The starting design is a 63-residue helical minibinder against a phage baseplate upper protein from Thermophilibacter.

Target sequence: MILDIDKSMPDVGPVYIRSGESGVAMSAEIVDQGVPADLTGMTATFRAMWRGGHGEAACTVDGSEVSWTMPAVPVPGRLLAAYVELSCGGSVITTQEIEMHAEEAAEWKCSTPSSI

Starting binder sequence: SPELRREVERYIEELERRQPEMSHFEFQYSKEMIKSIGEDLKEEGDYETYSRAEAVLKKYANQ

The two are predicted to dock like this:
């Protein structure tokens, strides 16, 4: 996906994940007005918010690309927010929002028969 | 619901008290929670508390 540092840009997506699932690899190219941004020396953190909680993932930065492993999102529905946070020397920039949806996993319906 | 009203009022109080010291993340999270709880209060018919939550969000809309 492509994420602009201009917060006024429309949300990117929709992006679908499964609630409670972790370890899903994601990546984005960070751009400034459509031009790939040089992220050298910056720290990037993916942030997600939902009703009653939040999750974070440190990003690997390579040129203009950031990559992360999705944190587990324990509730279904559209996330309240999802974005990449860029920091350097105490300054903080957030990208345009990702429209992210957590879908209920089918296993929440499963009964565990291990009692016998 | 008294519980939802109390919860949104806690987020509003925290935002108003600590806003100058909040990190970018804390500030955005507080606004998102106030918005989400406020919509639940509107759905329950607590329009007074919903309107208070919306007024707070408007106050901080450009931050």
């Amino acid at each position: 996906m492509i994420l602009d540092i201009d917060k006024s840009m429309p949300d990117v997506g929709p992006v679908y994940i499964r609630s409670g699932e972790s370890g899903v690899a994601m990546s984005a190219e960070i751009v400034d007005q459509g031009v790939p941004a040089d992220l050298t020396g910056m720290t990037a953190t993916f942030r997600a918010m939902w009703r009653g909680g939040h999750g974070e993932a440190a990003c690997t930065v390579d040129g203009s690309e950031v990559s992360w492993t999705m944190p587990a999102v324990p509730v279904p529905g559209r996330l309240l927010a999802a974005y990449v946070e860029l920091s350097c020397g105490g300054s903080v920039i957030t990208t345009q929002e990702i429209e992210m949806h957590a879908e209920e996993a089918a296993e929440w319906k499963c009964s565990t028969p291990s009692s016998i | 619901s008294p519980e939802l009203r109390r919860e949104v009022e806690r987020y509003i109080e925290e935002l108003e008290r600590r806003q100058p010291e909040m990190s970018h993340f804390e500030f955005q999270y507080s606004k998102e929670m106030i918005k989400s709880i406020g919509e639940d209060l509107k759905e329950e018919g607590d329009y007074e508390t919903y309107s208070r939550a919306e007024a707070v969000l408007k106050k901080y809309a450009n931050q």

The binder lays helix 2 across the target's strands and the loop carrying R51. At one end, binder H24 meets target V92, while binder F25 and Y29 cover a patch around target M49 and H54. Midway, binder E32 lies against target M49, L80 and A81. Further along, binder M33, S36, I37 and D40 gather around target R51.

All structures and effects here are computed predictions, and real binding may differ. Each candidate is made from, and compared with, the best design so far, called the incumbent.

## Candidate 1

E to Q at position 7 in helix 1, with F to Y at 25 and Y to N at 29 in helix 2, ranks far lower. The incumbent's F25 rests on target R47, M49 and H54, and its Y29 hydrogen bonds to the backbone of target G53. The candidate cannot be placed reliably. Disturbing this aromatic pair is a plausible cause, though no substitution is isolated.

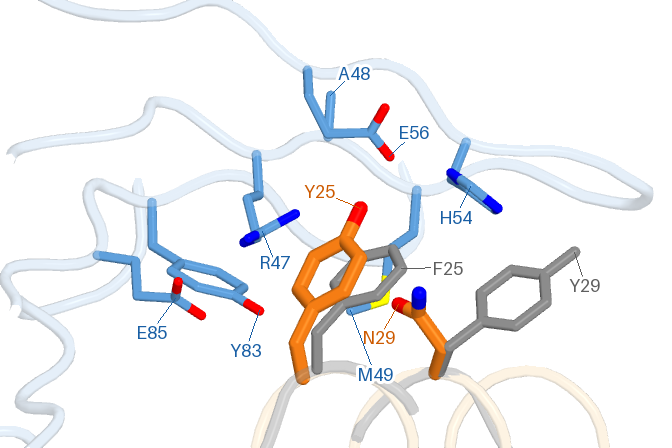
F to Y at 25 and Y to N at 29, overlaid on the earlier pose, with old side chains gray, new ones orange and target residues, including R47, M49 and H54, blue. Here and below, any dashes link polar atoms that lie close in one sampled model; a bond that most other predictions lack is treated as absent in the text.

## Candidate 2

Combining E to K at position 7, Q to Y at 28 and D to M at 40 is predicted to impair binding severely. No dependable bound arrangement emerges. The salt bridge from binder D40 to target R51 is removed and a positive charge arrives near that arginine, either of which could contribute.

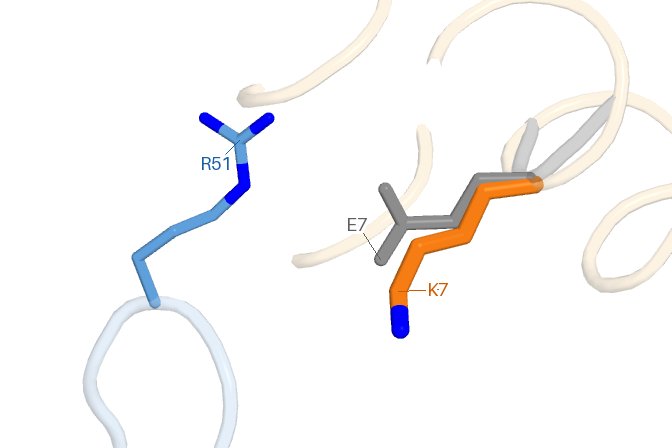
E to K at 7 beside target R51, overlaid on the earlier pose.

## Candidate 3

With F to I at position 25, E to Q at 32 and S to P at 36, predicted affinity decreases sharply. The binder's placement becomes uncertain. Proline cannot keep serine's hydrogen bond to target R51 and may distort helix 2, but the other substitutions could also matter.

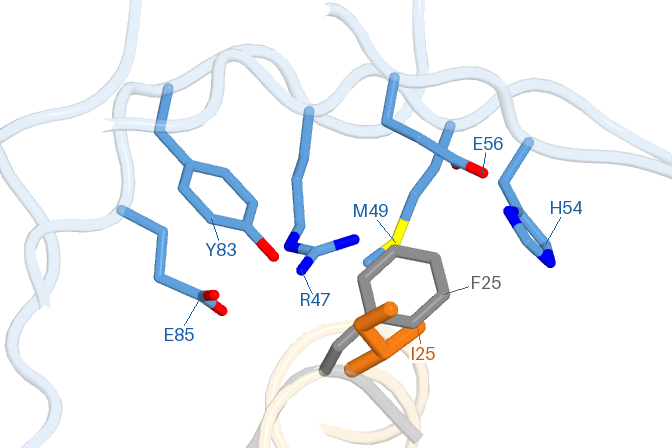
F to I at 25, near target R47, M49 and H54.

## Candidate 4

M to Q at position 33, in helix 2, is predicted to destabilize the complex greatly. Methionine lies against target R51, whereas glutamine yields no trustworthy docking. A polar amide may be a poor replacement for that nonpolar contact in these surroundings.

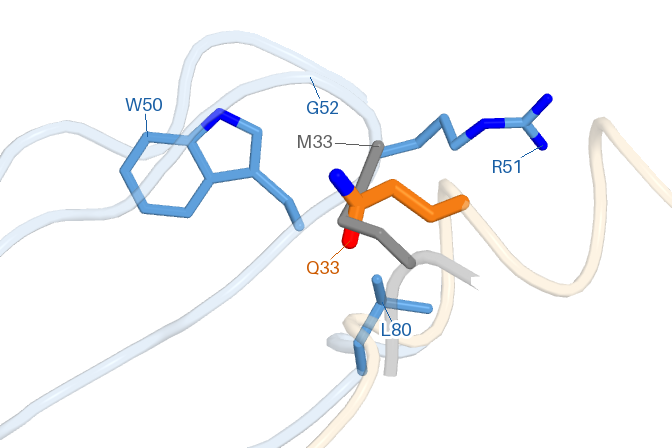
M to Q at 33 on the earlier pose, with target W50, R51 and G52.

## Candidate 5

Y to F at position 47, in helix 3, is predicted to be neutral, and the incumbent stays. Neither ring makes lasting contact with the target, so the hydroxyl probably matters little to the interface.

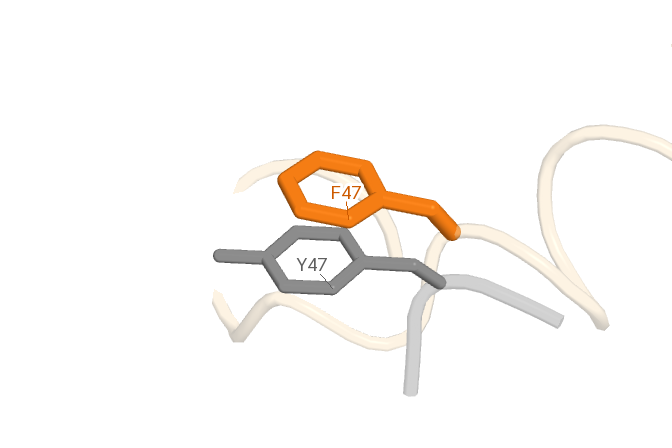
Y to F at binder position 47, with no target residue close enough to draw.

## Candidate 6

This candidate carries L to K at position 4, E to D at 7 and F to Y at 25, and ranks much lower. The original helix 1 residues only graze target R51, and the new complex is unresolved. Tyrosine at 25 again accompanies a loss, but always with other substitutions, so its role is uncertain.

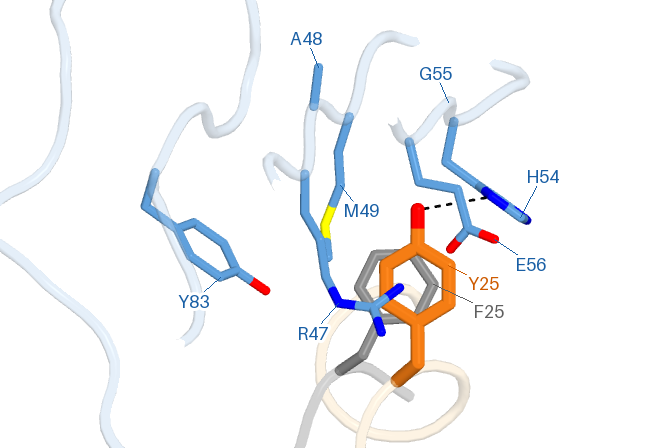
F to Y at 25, among target R47, M49, H54 and Y83.

## Candidate 7

E to D at position 32, midway along helix 2, is predicted to be strongly deleterious. Glutamate reaches target M49, L80 and A81; aspartate gives no reliable placement. Shortening the side chain probably removes useful hydrocarbon while keeping a charge beside this nonpolar patch.

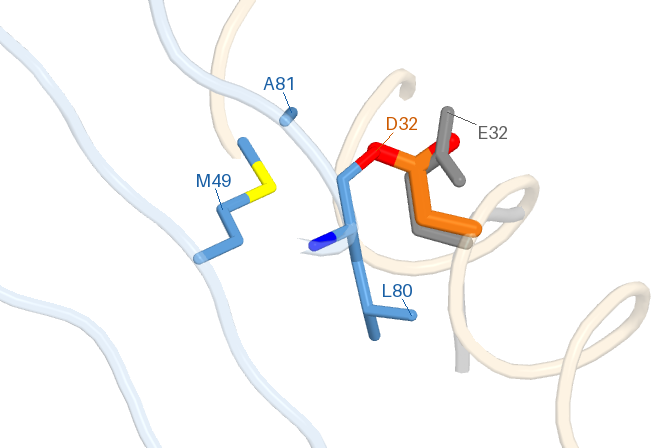
E to D at 32, facing target M49, L80 and A81.

## Candidate 8

With Q to K at position 28, in helix 2, predicted affinity increases greatly. Glutamine only brushes target M49. Lysine lies along target M49 and Y83 and forms a salt bridge with E97, while binder H24 gains contact with target T94. A long hydrocarbon stem with a positive tip appears well matched to this site. This candidate becomes the incumbent.

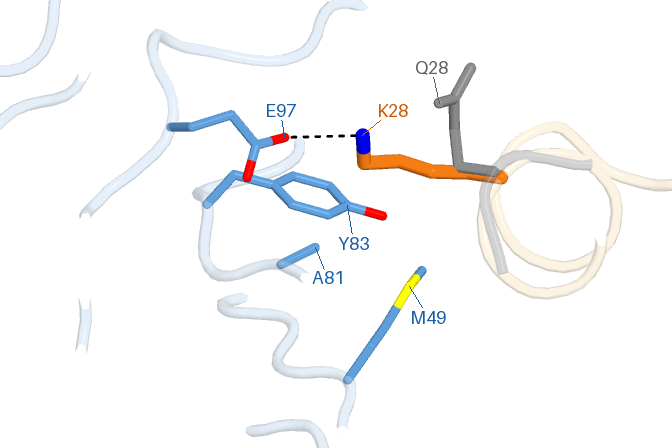
Q to K at 28, with target M49, Y83 and E97.

## Candidate 9

M to Q at position 33, now alongside K28, ranks far lower. The incumbent's methionine touches target R51 and G52, and replacing it leaves the binding mode undefined. The new salt bridge apparently cannot compensate.

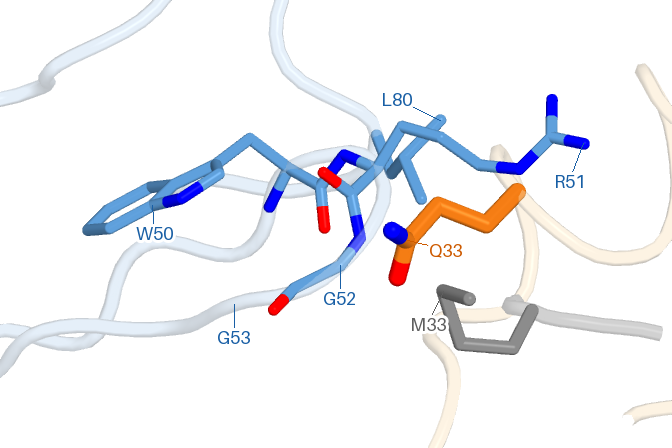
M to Q at 33, overlaid on the earlier pose near target W50, R51 and G52.

## Candidate 10

Together, Q to A at position 19, E to L at 32 and M to Q at 33 are predicted to stabilize the complex greatly. All are carried into the new incumbent.

Position 19, in helix 1, has no persistent target contact before or after. Binder L32 keeps glutamate's contact with target L80, loses that with M49, and removes a charge from a nonpolar patch. Binder Q33 still lies against target R51 and now hydrogen bonds to the backbone of W50 and G52. Binder Y29 gains a hydrogen bond to the target's G52 backbone, while binder H24 leaves target V92. Since glutamine alone ranks lower, leucine may seat the helix so that the amide finds partners, although this candidate cannot apportion the credit.

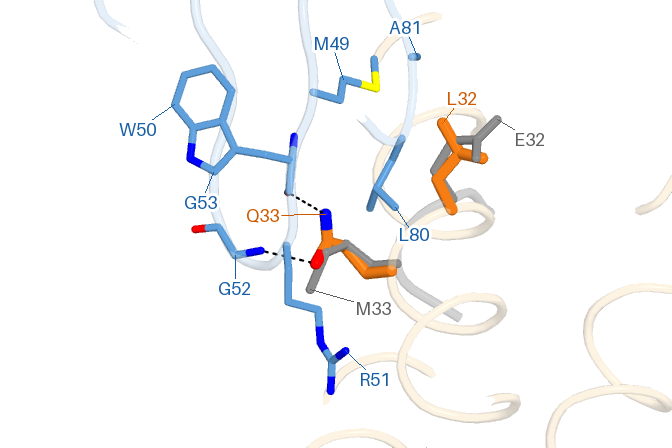
M to Q at 33 and E to L at 32, with target W50, R51, G52 and L80.

## Candidate 11

Y to R at position 11, Y to F at 29 and L to I at 32 leave the ranking essentially unchanged and are not kept. Position 11, in helix 1, skims target G52 either way. Binder F29 loses tyrosine's backbone hydrogen bonds but still covers target M49, G53 and H54, while I32 adds contact with target M49 and A81. The ring may matter more than its hydroxyl, or gains and losses may cancel.

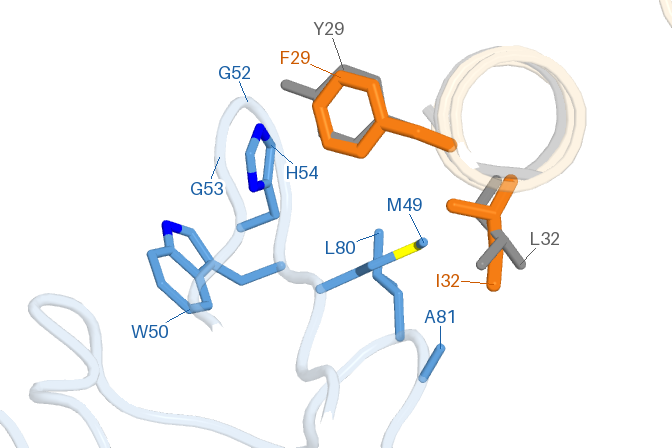
Y to F at 29 and L to I at 32, near target M49, G53, H54 and L80.

## Candidate 12

L to A at position 32 is predicted to impair binding heavily. Leucine leans on target L80, but the alanine variant has no convincing bound position. A methyl group is probably too short to fill the space.

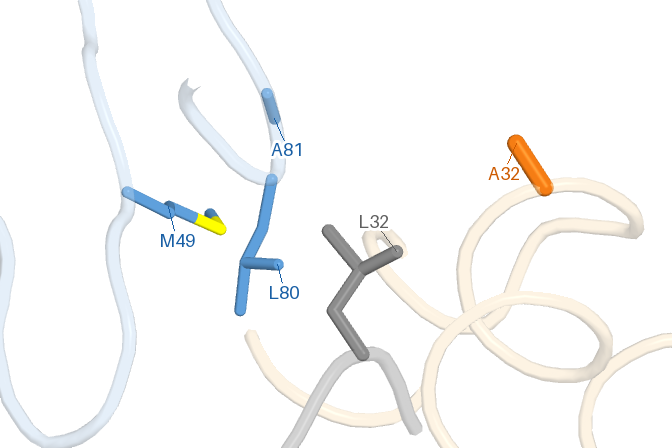
L to A at 32 on the earlier pose, beside target M49, L80 and A81.

## Candidate 13

For L to K at position 32, predicted affinity decreases steeply. Leucine's contact with target L80 gives way to an uncertain arrangement. Lysine has ample length, so its charge is the likelier problem on this nonpolar surface.

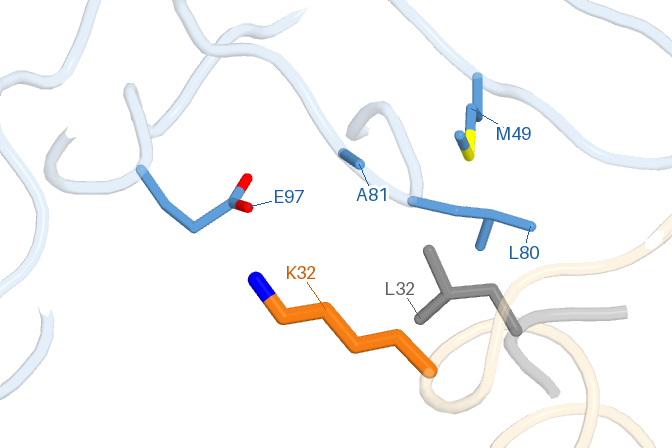
L to K at 32, overlaid on the earlier pose with target M49, L80 and E97.

## Candidate 14

Y to R at position 11, S to N at 36 and D to E at 40 together rank lower. Position 11 still grazes target G52, N36 retains the hydrogen bond to target R51 and contact with L80, and E40 preserves the salt bridge. The contacts do not explain the decline.

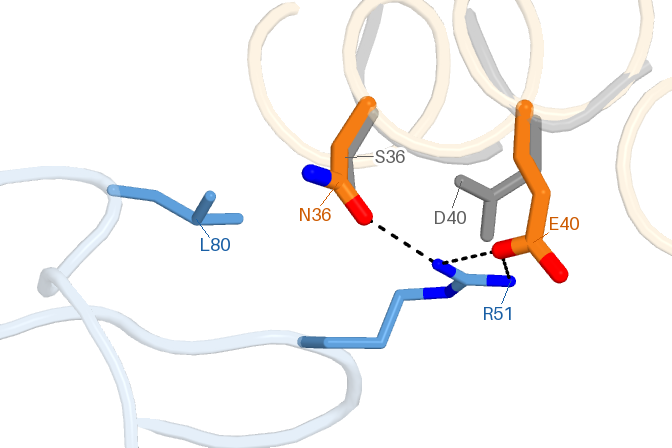
S to N at 36 and D to E at 40, with target R51 and L80.

## Candidate 15

K to V at position 28 is predicted to be deleterious. Valine still meets target M49 but gives up the Y83 contact and E97 salt bridge, suggesting that lysine's reach and charge add to its value.

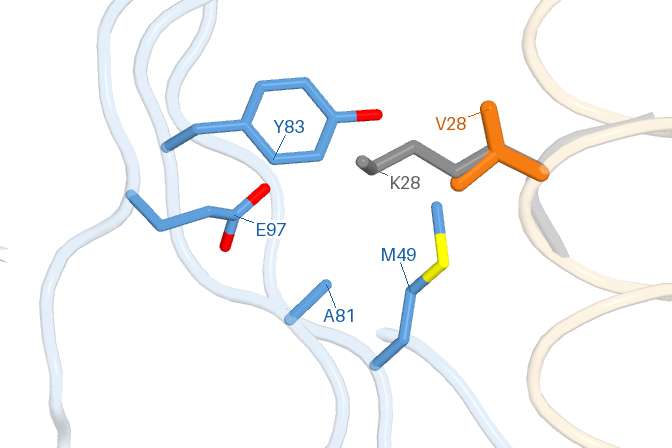
K to V at 28, near target M49, Y83 and E97.

## Candidate 16

I to V at position 37, in helix 2, leaves predicted affinity about level, so isoleucine stays. Both side chains rest against target R51, and the extra carbon seems dispensable.

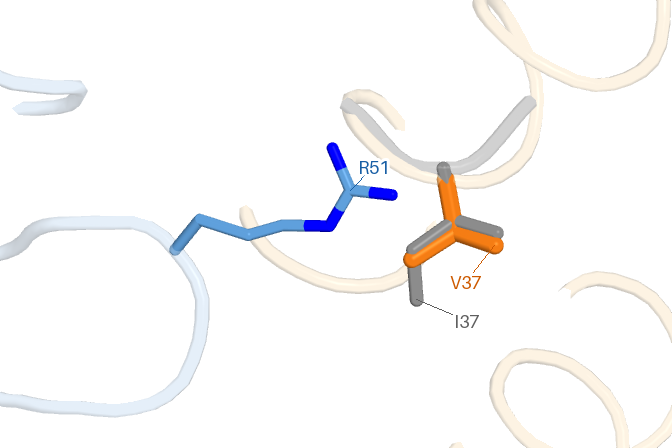
I to V at 37, beside target R51.

## Candidate 17

L to E at position 32 restores the starting residue and is predicted to destabilize the complex severely. Without leucine against target L80, the binder cannot be docked with confidence. Glutamate is tolerated beside binder M33 but fares badly whenever paired with Q33, which suggests that these neighbors are coupled.

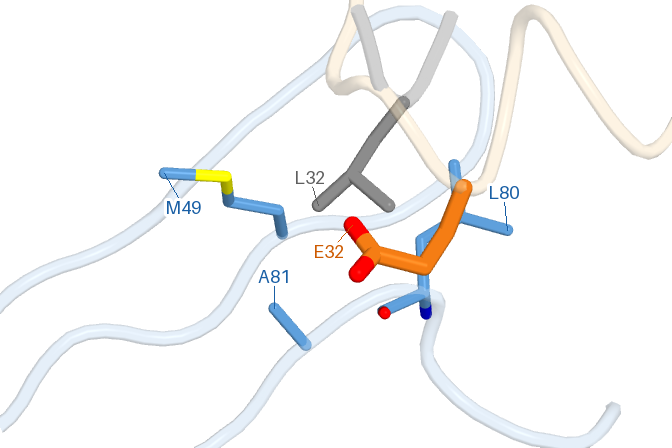
L to E at 32 on the earlier pose, facing target M49, L80 and A81.

## Candidate 18

L to I at position 32 is predicted to be neutral, and leucine is retained. Isoleucine keeps the contact with target L80 and also reaches A81. Nonpolar bulk appears more important here than the exact branching.

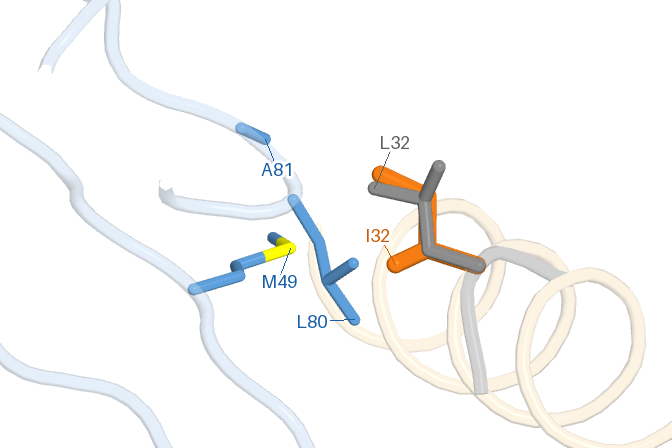
L to I at 32, with target M49, L80 and A81.

## What the predictions favor

The best design is candidate 10, which ranks far higher than the start and has a confidently predicted interface. It carries Q to A at position 19, Q to K at 28, E to L at 32 and M to Q at 33.

Final binder sequence: SPELRREVERYIEELERRAPEMSHFEFKYSKLQIKSIGEDLKEEGDYETYSRAEAVLKKYANQ

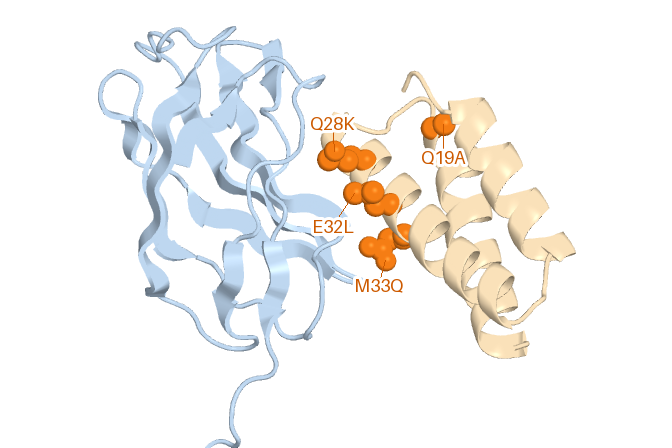
The final complex, with the target pale blue, the binder pale orange and side chains that differ from the start as orange spheres.

Helix 2 carries the modelled interface. The clearest preferences are for a long, positive side chain at binder position 28, reaching past target M49 and Y83 to E97, and for leucine or isoleucine at 32 against target L80. Glutamine at 33 can hydrogen bond to the target backbone around R51, but is favored only with such a neighbor at 32; whether it beats methionine there is untested.

The higher-ranking designs also keep aromatic rings at 25 and 29 over target M49 and H54, and surround target R51 with serine at 36, isoleucine or valine at 37 and aspartate at 40. Except at 37, that evidence comes from combined substitutions. The predictions argue against a small or charged residue at 32, a short nonpolar one at 28 and, more tentatively, proline within helix 2 or loss of the aromatic pair or the salt bridge to target R51.